Mutating an antibody Fv against a bacterial four-helix bundle

The target was a four-helix bundle protein from bacteria, possibly one domain of a larger protein. Its site was mostly helical, taking in an aromatic and hydrophobic patch, a charged and polar stretch, and a short loop between helices.

Target sequence: MDFRDLDVWNLSMDLVEDVYKVTKALPKSEMFGLIDQMRRASISIPSNIAEGNGRQHSREYINFLYIALGSLLELITQTELARRLDYISSEQSLLITEKCTTINKMLRALIRAIKKDRVR

Starting Fv: VH: QVQLVQSGAEVKKPGSSVKVSCKASGGFSSINPISWVRQAPGQGLEWMGGIIPLFDETNYAQKFQGRVTITADESSAYMELSSLRSEDTAVYYCATVDHRIASSAFFYWGQGTLVTVSS VL: DIQMTQSPSTLSASVGDRVTITCRASQNVYGYLAWYQQKPGKAPNLLIYKATTLHTGVPSRFSGSGSGTEFTLTISSLQPDDLATYYCQQIFKDLTFGQGTKVEVK

In silico complex, binder last:
């Protein structure tokens, strides 16, 4: 199965686009700090989904999906920090965090499905 | 896994310029920042600046503003330091992130390029 | 600019000792701090990122702690291979380094 067919991969690519749009307004002094941290976290999500999907063994696939989940939680934290620092609006923060919540649910559902097939 | 390979050592006269290159095995991702860090003999590490190639966005440490220019293409990054003085004698490193890790820490470092400024 | 101050500048310790290096930021950097090890004549190597996360392949005797403005690198049992200079770096903005801590093994 090609990872490009996964809804969670496609939604995480949309999340990367949203993060880049939102971080474009951050101050230049944050360019190699918070801007880069948020962009790194967002890119890591689809990157690890794709890498896990390409692995031969289900345990490896699950491990990469948990790395993607960790990056997602990091992005949520960084988005809240940007909001608290008044770098982004509550509306911009919600745009990102609502998509993160959906991706979290999708990743956890995918992990459960892979575990169920292993047990069989 | 990224390997960064830098250009060779240089000897320069005061007042001249130096341009150091840094090439990534397998190429740079245009979204990964590439930074330059220097270390004078017996001294600590000093961040000089960096570039995010996709946006051609640079940021320079205040100490080097006006003397440093950082550029990149798809396979290499370049650091040019002008109006060289003897205190610019140092090892110059390039460094970058890991695209799979949600951190701006420098996961990959070049081997370093010694630049010696002497009369 | 965020100033990063390490202490001590130099330390000597025996093999097996617990070694603690402190890094203080002039401003809140939250958890955006990295630690590097540099052996003589070599490029730095990443030890810890996000203040507490051990980079792959780094021995478990290394650990990081702290947040905000105060951070600590700990070596639980010093080994001869740990002869190096250690640097903290804030990665919250502008990527400034501490001045370094040279560790000598007795």
């Amino acid at each position: 199965m090609d990872f490009r067919d996964l809804d969670v991969w496609n939604l995480s690519m949309d999340l990367v686009e949203d993060v880049y749009k939102v971080t474009k307004a951050l101050p230049k002094s944050e360019m190699f700090g918070l801007i880069d941290q948020m962009r790194r976290a967002s890119i890591s999500i689809p990157s690890n989904i794709a890498e896990g999907n390409g692995r031969q063994h289900s345990r490896e696939y699950i491990n990469f999906l948990y790395i993607a989940l960790g990056s997602l939680l990091e992005l949520i934290t960084q988005t809240e920090l940007a909001r608290r620092l008044d770098y982004i609006s509550s509306e911009q923060s919600l745009l990102i965090t609502e998509k993160c919540t959906t991706i979290n649910k999708m990743l956890r559902a995918l992990i459960r499905a892979i575990k169920k097939d292993r047990v069989r | 896994q990224v390997q960064l390979v830098q250009s060779g050592a240089e000897v320069k006269k005061p007042g001249s310029s130096v341009k150091v290159s840094c090439k990534a095995s397998g190429g740079f991702s245009s979204i990964n920042p590439i930074s330059w860090v220097r270390q004078a003999p017996g001294q600590g590490l000093e961040w000089m600046g960096g570039i995010i190639p996709l946006f051609d966005e640079t940021n320079y440490a205040q100490k080097f503003q006006g003397r440093v220019t950082i550029t990149a293409d798809e396979s290499s990054a370049y650091m040019e330091l002008s109006s060289l003085r003897s205190e610019d004698t140092a090892v110059y490193y390039c460094a970058t992130v890991d695209h799979r890790i949600a951190s701006s820490a420098f996961f990959y470092w070049g081997q370093g390029t010694l630049v010696t400024v002497s009369s | 600019d965020i100033q990063m101050t390490q202490s001590p500048s130099t330390l000597s310790a025996s093999v097996g000792d617990r070694v603690t290096i402190t890094c203080r930021a002039s401003q809140n950097v939250y958890g955006y701090l990295a630690w590097y090890q540099q052996k003589p004549g070599k490029a730095p190597n990443l030890l810890i990122y996000k203040a507490t996360t051990l980079h792959t392949g780094v021995p478990s005797r290394f650990s990081g702690s702290g947040s905000g403005t105060e951070f600590t690198l700990t070596i639980s049992s010093l080994q001869p291979d740990d002869l190096a200079t250690y640097y903290c770096q804030q990665i919250f903005k502008d990527l400034t380094f501490g001045q370094g801590t040279k560790v000598e093994v007795k």

Everything said here about structure and binding comes from computational prediction, not measurement. Binder residues carry the prefix HC (heavy chain) or LC (light chain), and unprefixed residues belong to the target. Numbering is sequential along each chain. Each step mutated the running best, initially the starting Fv, and was compared with it.

The first step, LC I91R, brought a large predicted gain in complex formation. The isoleucine's backbone had hydrogen-bonded to Q37, whereas the arginine only grazed F32, G33 and Q37. Elsewhere, LC K50 gained a salt bridge to E74, while HC R100 lost backbone hydrogen bonds to S44 and N48. The arginine's own contacts did not explain the gain, which may have reflected a resettling of the interface. This variant became the running best.

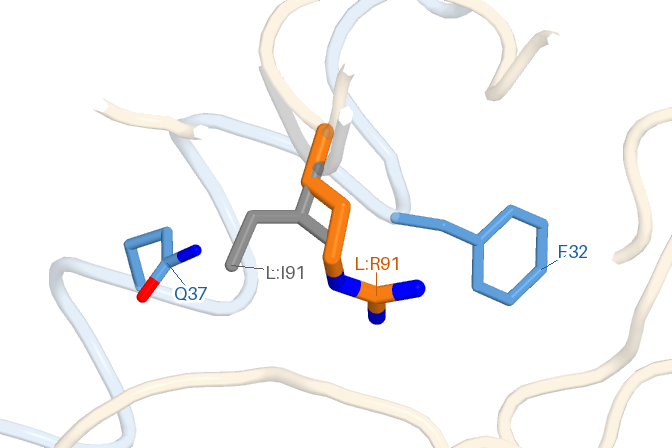
LC I91R beside target F32 and Q37, with the old side chain gray, the new one orange and target residues blue. Throughout, dashed lines are the polar contacts of just the one model drawn; the text counts only contacts that most of the models share.

Introducing HC A102Y sharply decreased predicted affinity. The alanine in CDR-H3 had lightly touched Q37, R40, A41, S44, S71 and E74. Tyrosine pressed against R40, A41 and E74, but nearby HC S104 lost its hydrogen bond to D36 and its contact with Q37. The ring probably needed more room than this enclosed spot offered.

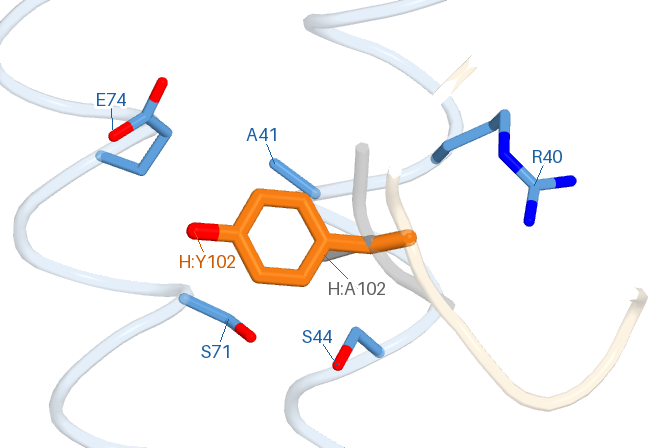
HC A102Y with target R40, A41, S44, S71 and E74.

With HC V97L, predicted affinity was severely compromised. The valine had rested against R40, and with leucine the complex could not be modelled reliably. One extra carbon and a shifted branch point apparently sufficed to spoil a close fit.

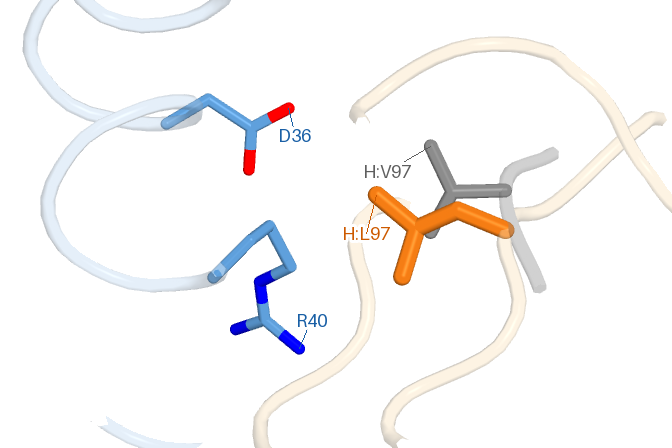
HC V97L with target D36 and R40.

The binder with HC S104R was a much weaker predicted hit than the running best. Serine had hydrogen-bonded to D36 and lain against Q37. Arginine might in principle pair with D36, but no dependable binding arrangement emerged. Its length, or repulsion from R40, may have been responsible.

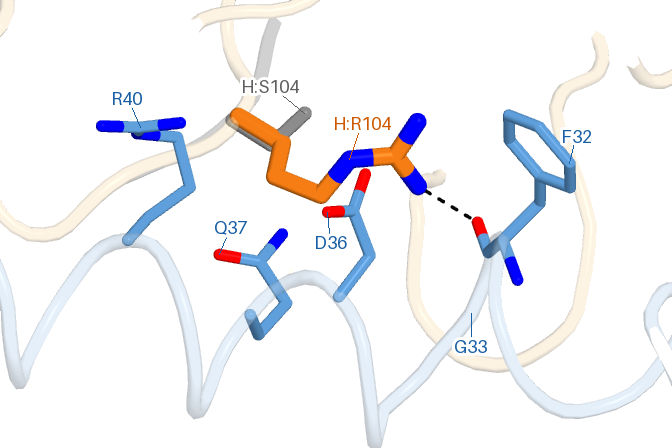
HC S104R with target F32, G33, D36, Q37 and R40.

Given HC I31D + LC L95R, affinity was expected to fall steeply. HC I31 had contacted I43 and LC L95 had contacted F32, so both mutations put a charge into a hydrophobic contact. The binder's placement became uncertain, and neither mutation could be blamed individually.

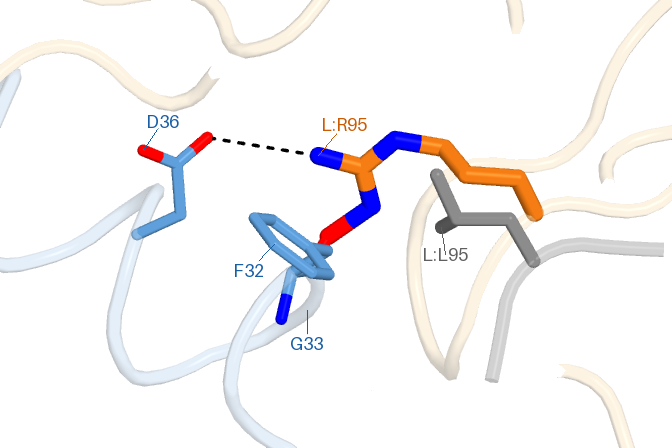
LC L95R with target F32, G33 and D36.

Against the target, LC D94Y + LC L95Y was predicted to perform worse than the running best. LC Y94 still touched S29 but lost the backbone-to-backbone hydrogen bond to it. LC Y95 kept contact with F32 and added a hydrogen bond to D36, while HC P33 lost touch with both. Together, the two rings seemed to displace more than they supplied.

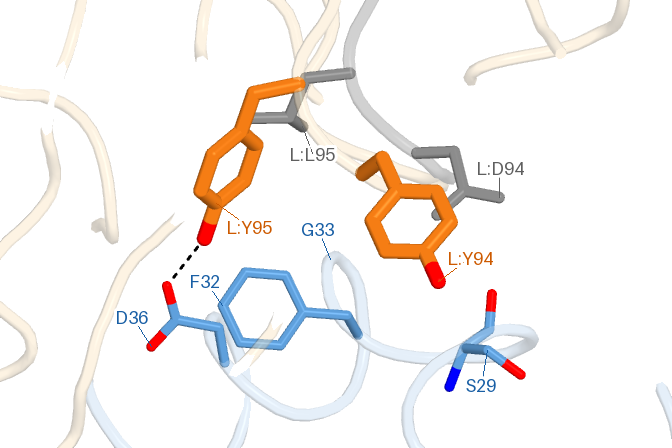
LC D94Y + LC L95Y with target S29, F32, G33 and D36.

The computed consequence of HC N59L was a large loss in binding. This CDR-H2 asparagine had hydrogen-bonded to the backbone of K28 while touching K28, M31 and F32. Leucine lay against K28, S29 and M31, but had no amide for that bond and no longer contacted F32. Similar size was evidently no substitute for the polar group.

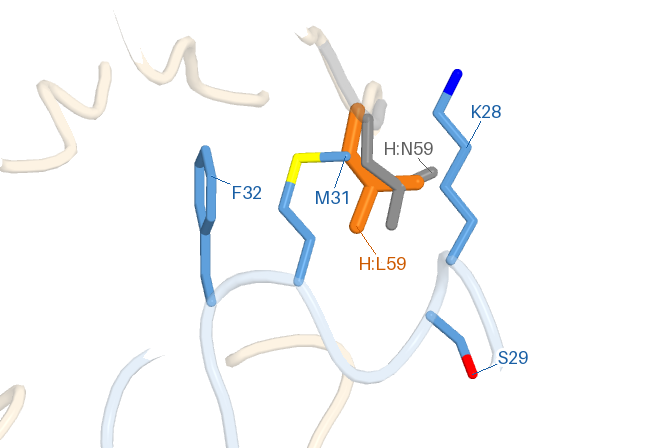
HC N59L with target K28, S29, M31 and F32.

Introducing HC I51V + HC A102P increased predicted affinity. HC V51 only brushed F32, as isoleucine had, and HC P102 kept the alanine's light contacts, while LC K93 shifted from E30 to S29. These small changes offered little explanation. Proline may have stiffened CDR-H3 without much added bulk, but neither mutation was tested alone. Both were carried forward in the new running best.

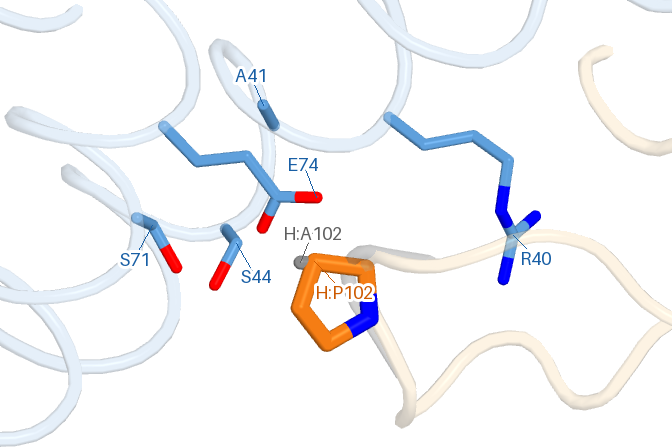
HC A102P with target R40, A41, S44, S71 and E74.

For HC G50I + HC V51W, modelled affinity was compromised. Both original residues had been at the fringe of F32. HC I50 now lay against it, while HC W51 made no lasting target contact. HC P33 lost F32 and D36, and HC I52 lost M31, suggesting that the added bulk disturbed the fit around F32.

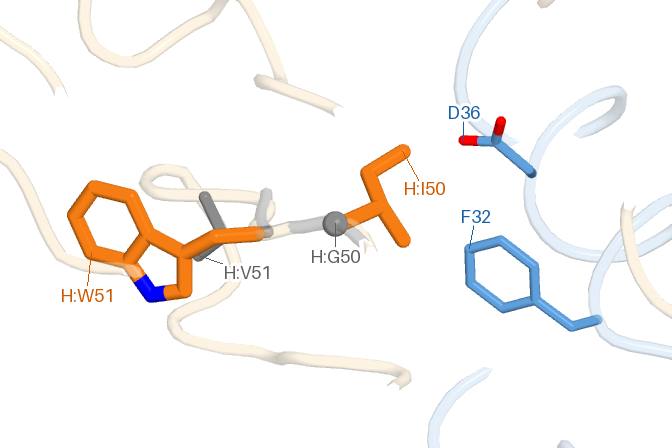
HC G50I + HC V51W with target F32 and D36, the old binder overlaid on the new pose.

LC R91Y made a weaker predicted hit than the running best. Arginine had only skimmed F32 and G33, whereas tyrosine settled against Q37, and HC I101 lost a backbone hydrogen bond to R40. Both isoleucine and tyrosine had thus engaged Q37 more directly yet fared worse than arginine, for reasons the contacts left unclear.

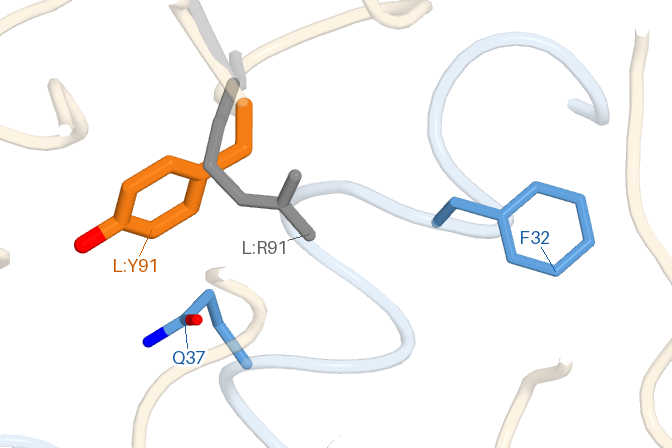
LC R91Y with target F32 and Q37.

With HC S103G + LC Y30K, affinity was expected to drop greatly. The serine had made only glancing contact with Q37 and R40, while the CDR-L1 tyrosine had leaned on L81. The variant could not be placed on the target with any certainty. Either a looser loop or a charge facing leucine could have been the cause.

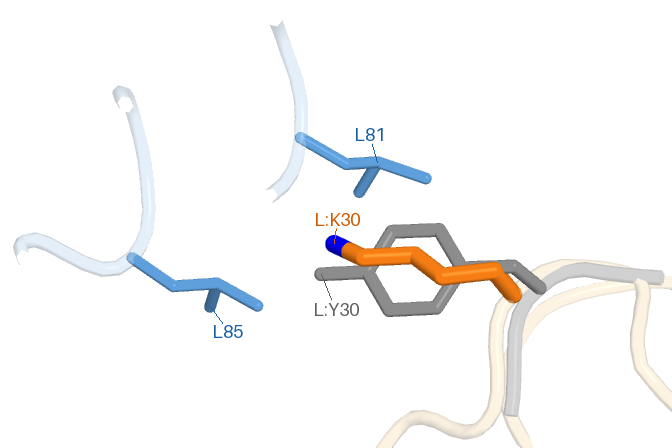
LC Y30K with target L81 and L85.

The HC P33N variant performed far worse than the running best in the prediction. The CDR-H1 proline had sat against F32 and D36, and asparagine yielded no trustworthy model of the complex. Proline probably provided both a nonpolar face for the phenyl ring and a restrained backbone.

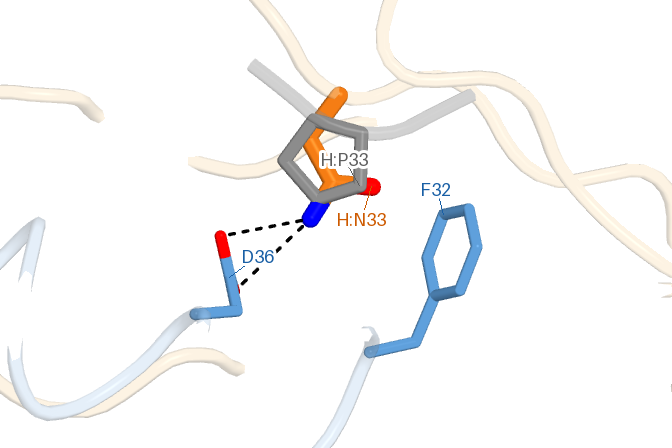
HC P33N with target F32 and D36.

HC I52Y resulted in a predicted loss of binding. Tyrosine retained the isoleucine's contacts with M31 and F32 and reached D36 with a hydrogen bond. However, HC I101 lost its backbone bond to R40 and LC F92 lost contact with L34. The new bond apparently did not repay the cost of accommodating the ring.

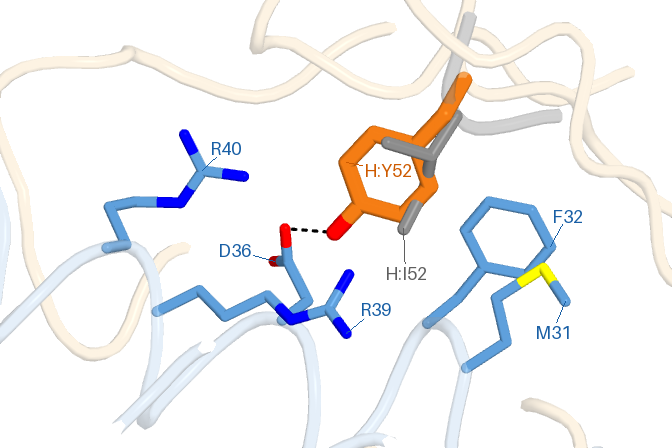
HC I52Y with target M31, F32, D36, R39 and R40.

Introducing HC G50W greatly decreased predicted affinity. Where glycine had scarcely met F32, tryptophan lay against both M31 and F32. As in the variant containing HC G50I, HC P33 lost F32 and D36 and HC I52 lost M31. The repetition suggested that glycine left space the target needed.

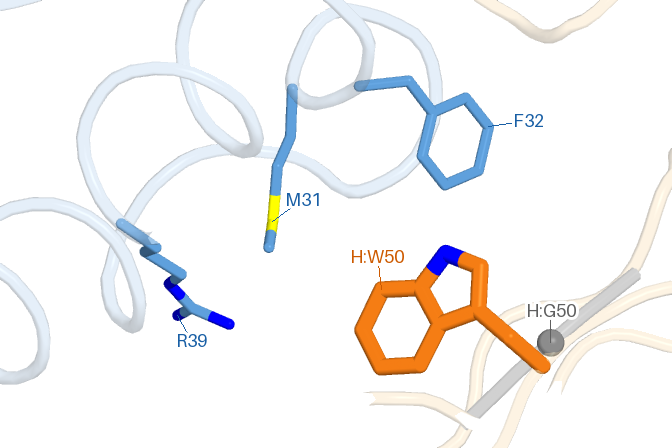
HC G50W with target M31, F32 and R39, the old binder overlaid on the new pose.

For HC I31L + HC P102E, computed affinity was badly compromised. The isoleucine had contacted I43, the proline had sat lightly among residues including R40 and E74, and the variant found no convincing orientation. Glutamate may have been too long or repelled by E74, although the reshaped side chain at HC 31 could also have contributed.

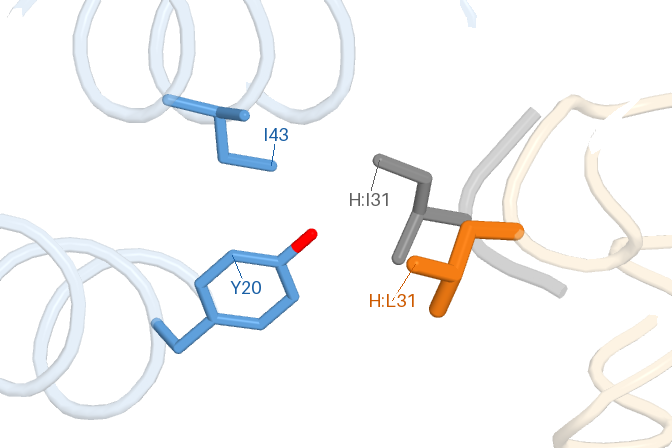
HC I31L with target Y20 and I43, the variant overlaid on the earlier design's pose.

The binder with HC S103G alone was a stronger predicted hit and became the running best. Serine had brushed Q37 and R40, and glycine only R40, but neighboring HC P102 now nestled against R40 and S44, and HC L54 gained contact with Y20. Glycine's flexibility may have let the loop seat more closely. The result also pointed to LC Y30K as the damaging member of the earlier pair.

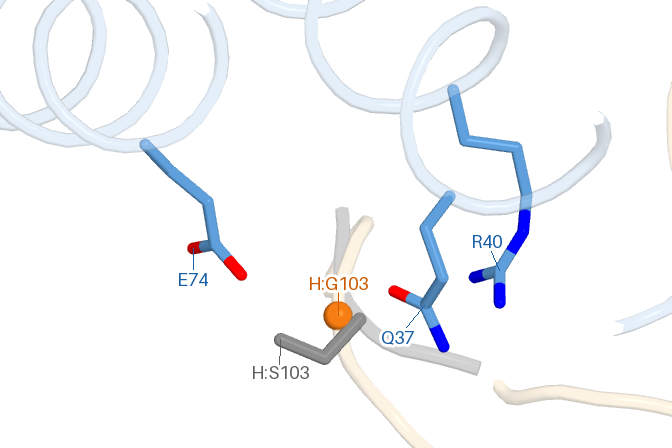
HC S103G with target Q37, R40 and E74.

This was the best design overall. It carried LC I91R + HC I51V + HC A102P + HC S103G, had a confidently modelled interface, and was predicted to bind far better than the starting Fv.

Final Fv: VH: QVQLVQSGAEVKKPGSSVKVSCKASGGFSSINPISWVRQAPGQGLEWMGGVIPLFDETNYAQKFQGRVTITADESSAYMELSSLRSEDTAVYYCATVDHRIPGSAFFYWGQGTLVTVSS VL: DIQMTQSPSTLSASVGDRVTITCRASQNVYGYLAWYQQKPGKAPNLLIYKATTLHTGVPSRFSGSGSGTEFTLTISSLQPDDLATYYCQQRFKDLTFGQGTKVEVK

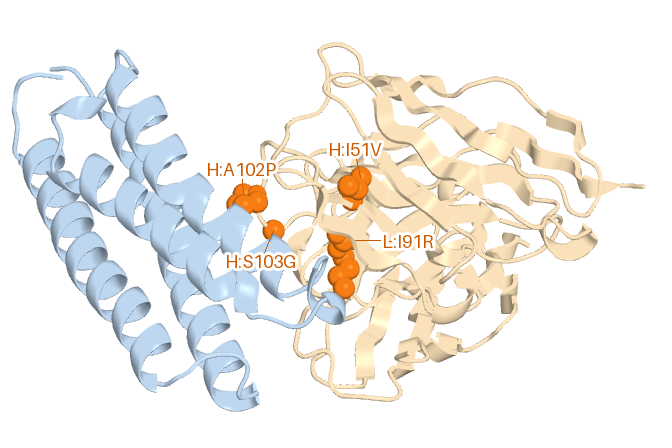
The final complex, with the target pale blue, the binder pale orange and side chains that differ from the start as orange spheres.

The predictions favored a close, largely nonpolar cradle for M31 and F32, built from HC P33, HC W47, HC I52 and LC L95, with glycine leaving room at HC 50. Beside it, they favored an amide at HC 59 to bond with the K28 backbone, and retention of LC D94, whose backbone paired with S29. Around R40 they favored compact residues: valine at HC 97, alanine or proline at HC 102, glycine at HC 103 and serine at HC 104. Hydrophobic contacts joined LC Y30 to L81, LC F92 to L34 and L85, HC I31 to I43, and HC L54 and HC F55 to Y20, while salt bridges linked LC K50 to E74 and HC E57 to R39. Arginine was preferred at LC 91, despite ending near the like charge of R40.

The predictions disfavored extra bulk around F32 and R40, even when it brought a hydrogen bond to D36, and variants that placed charges against hydrophobic partners. For this target, they favored preserving the fit of neighboring residues over adding contacts at any one position.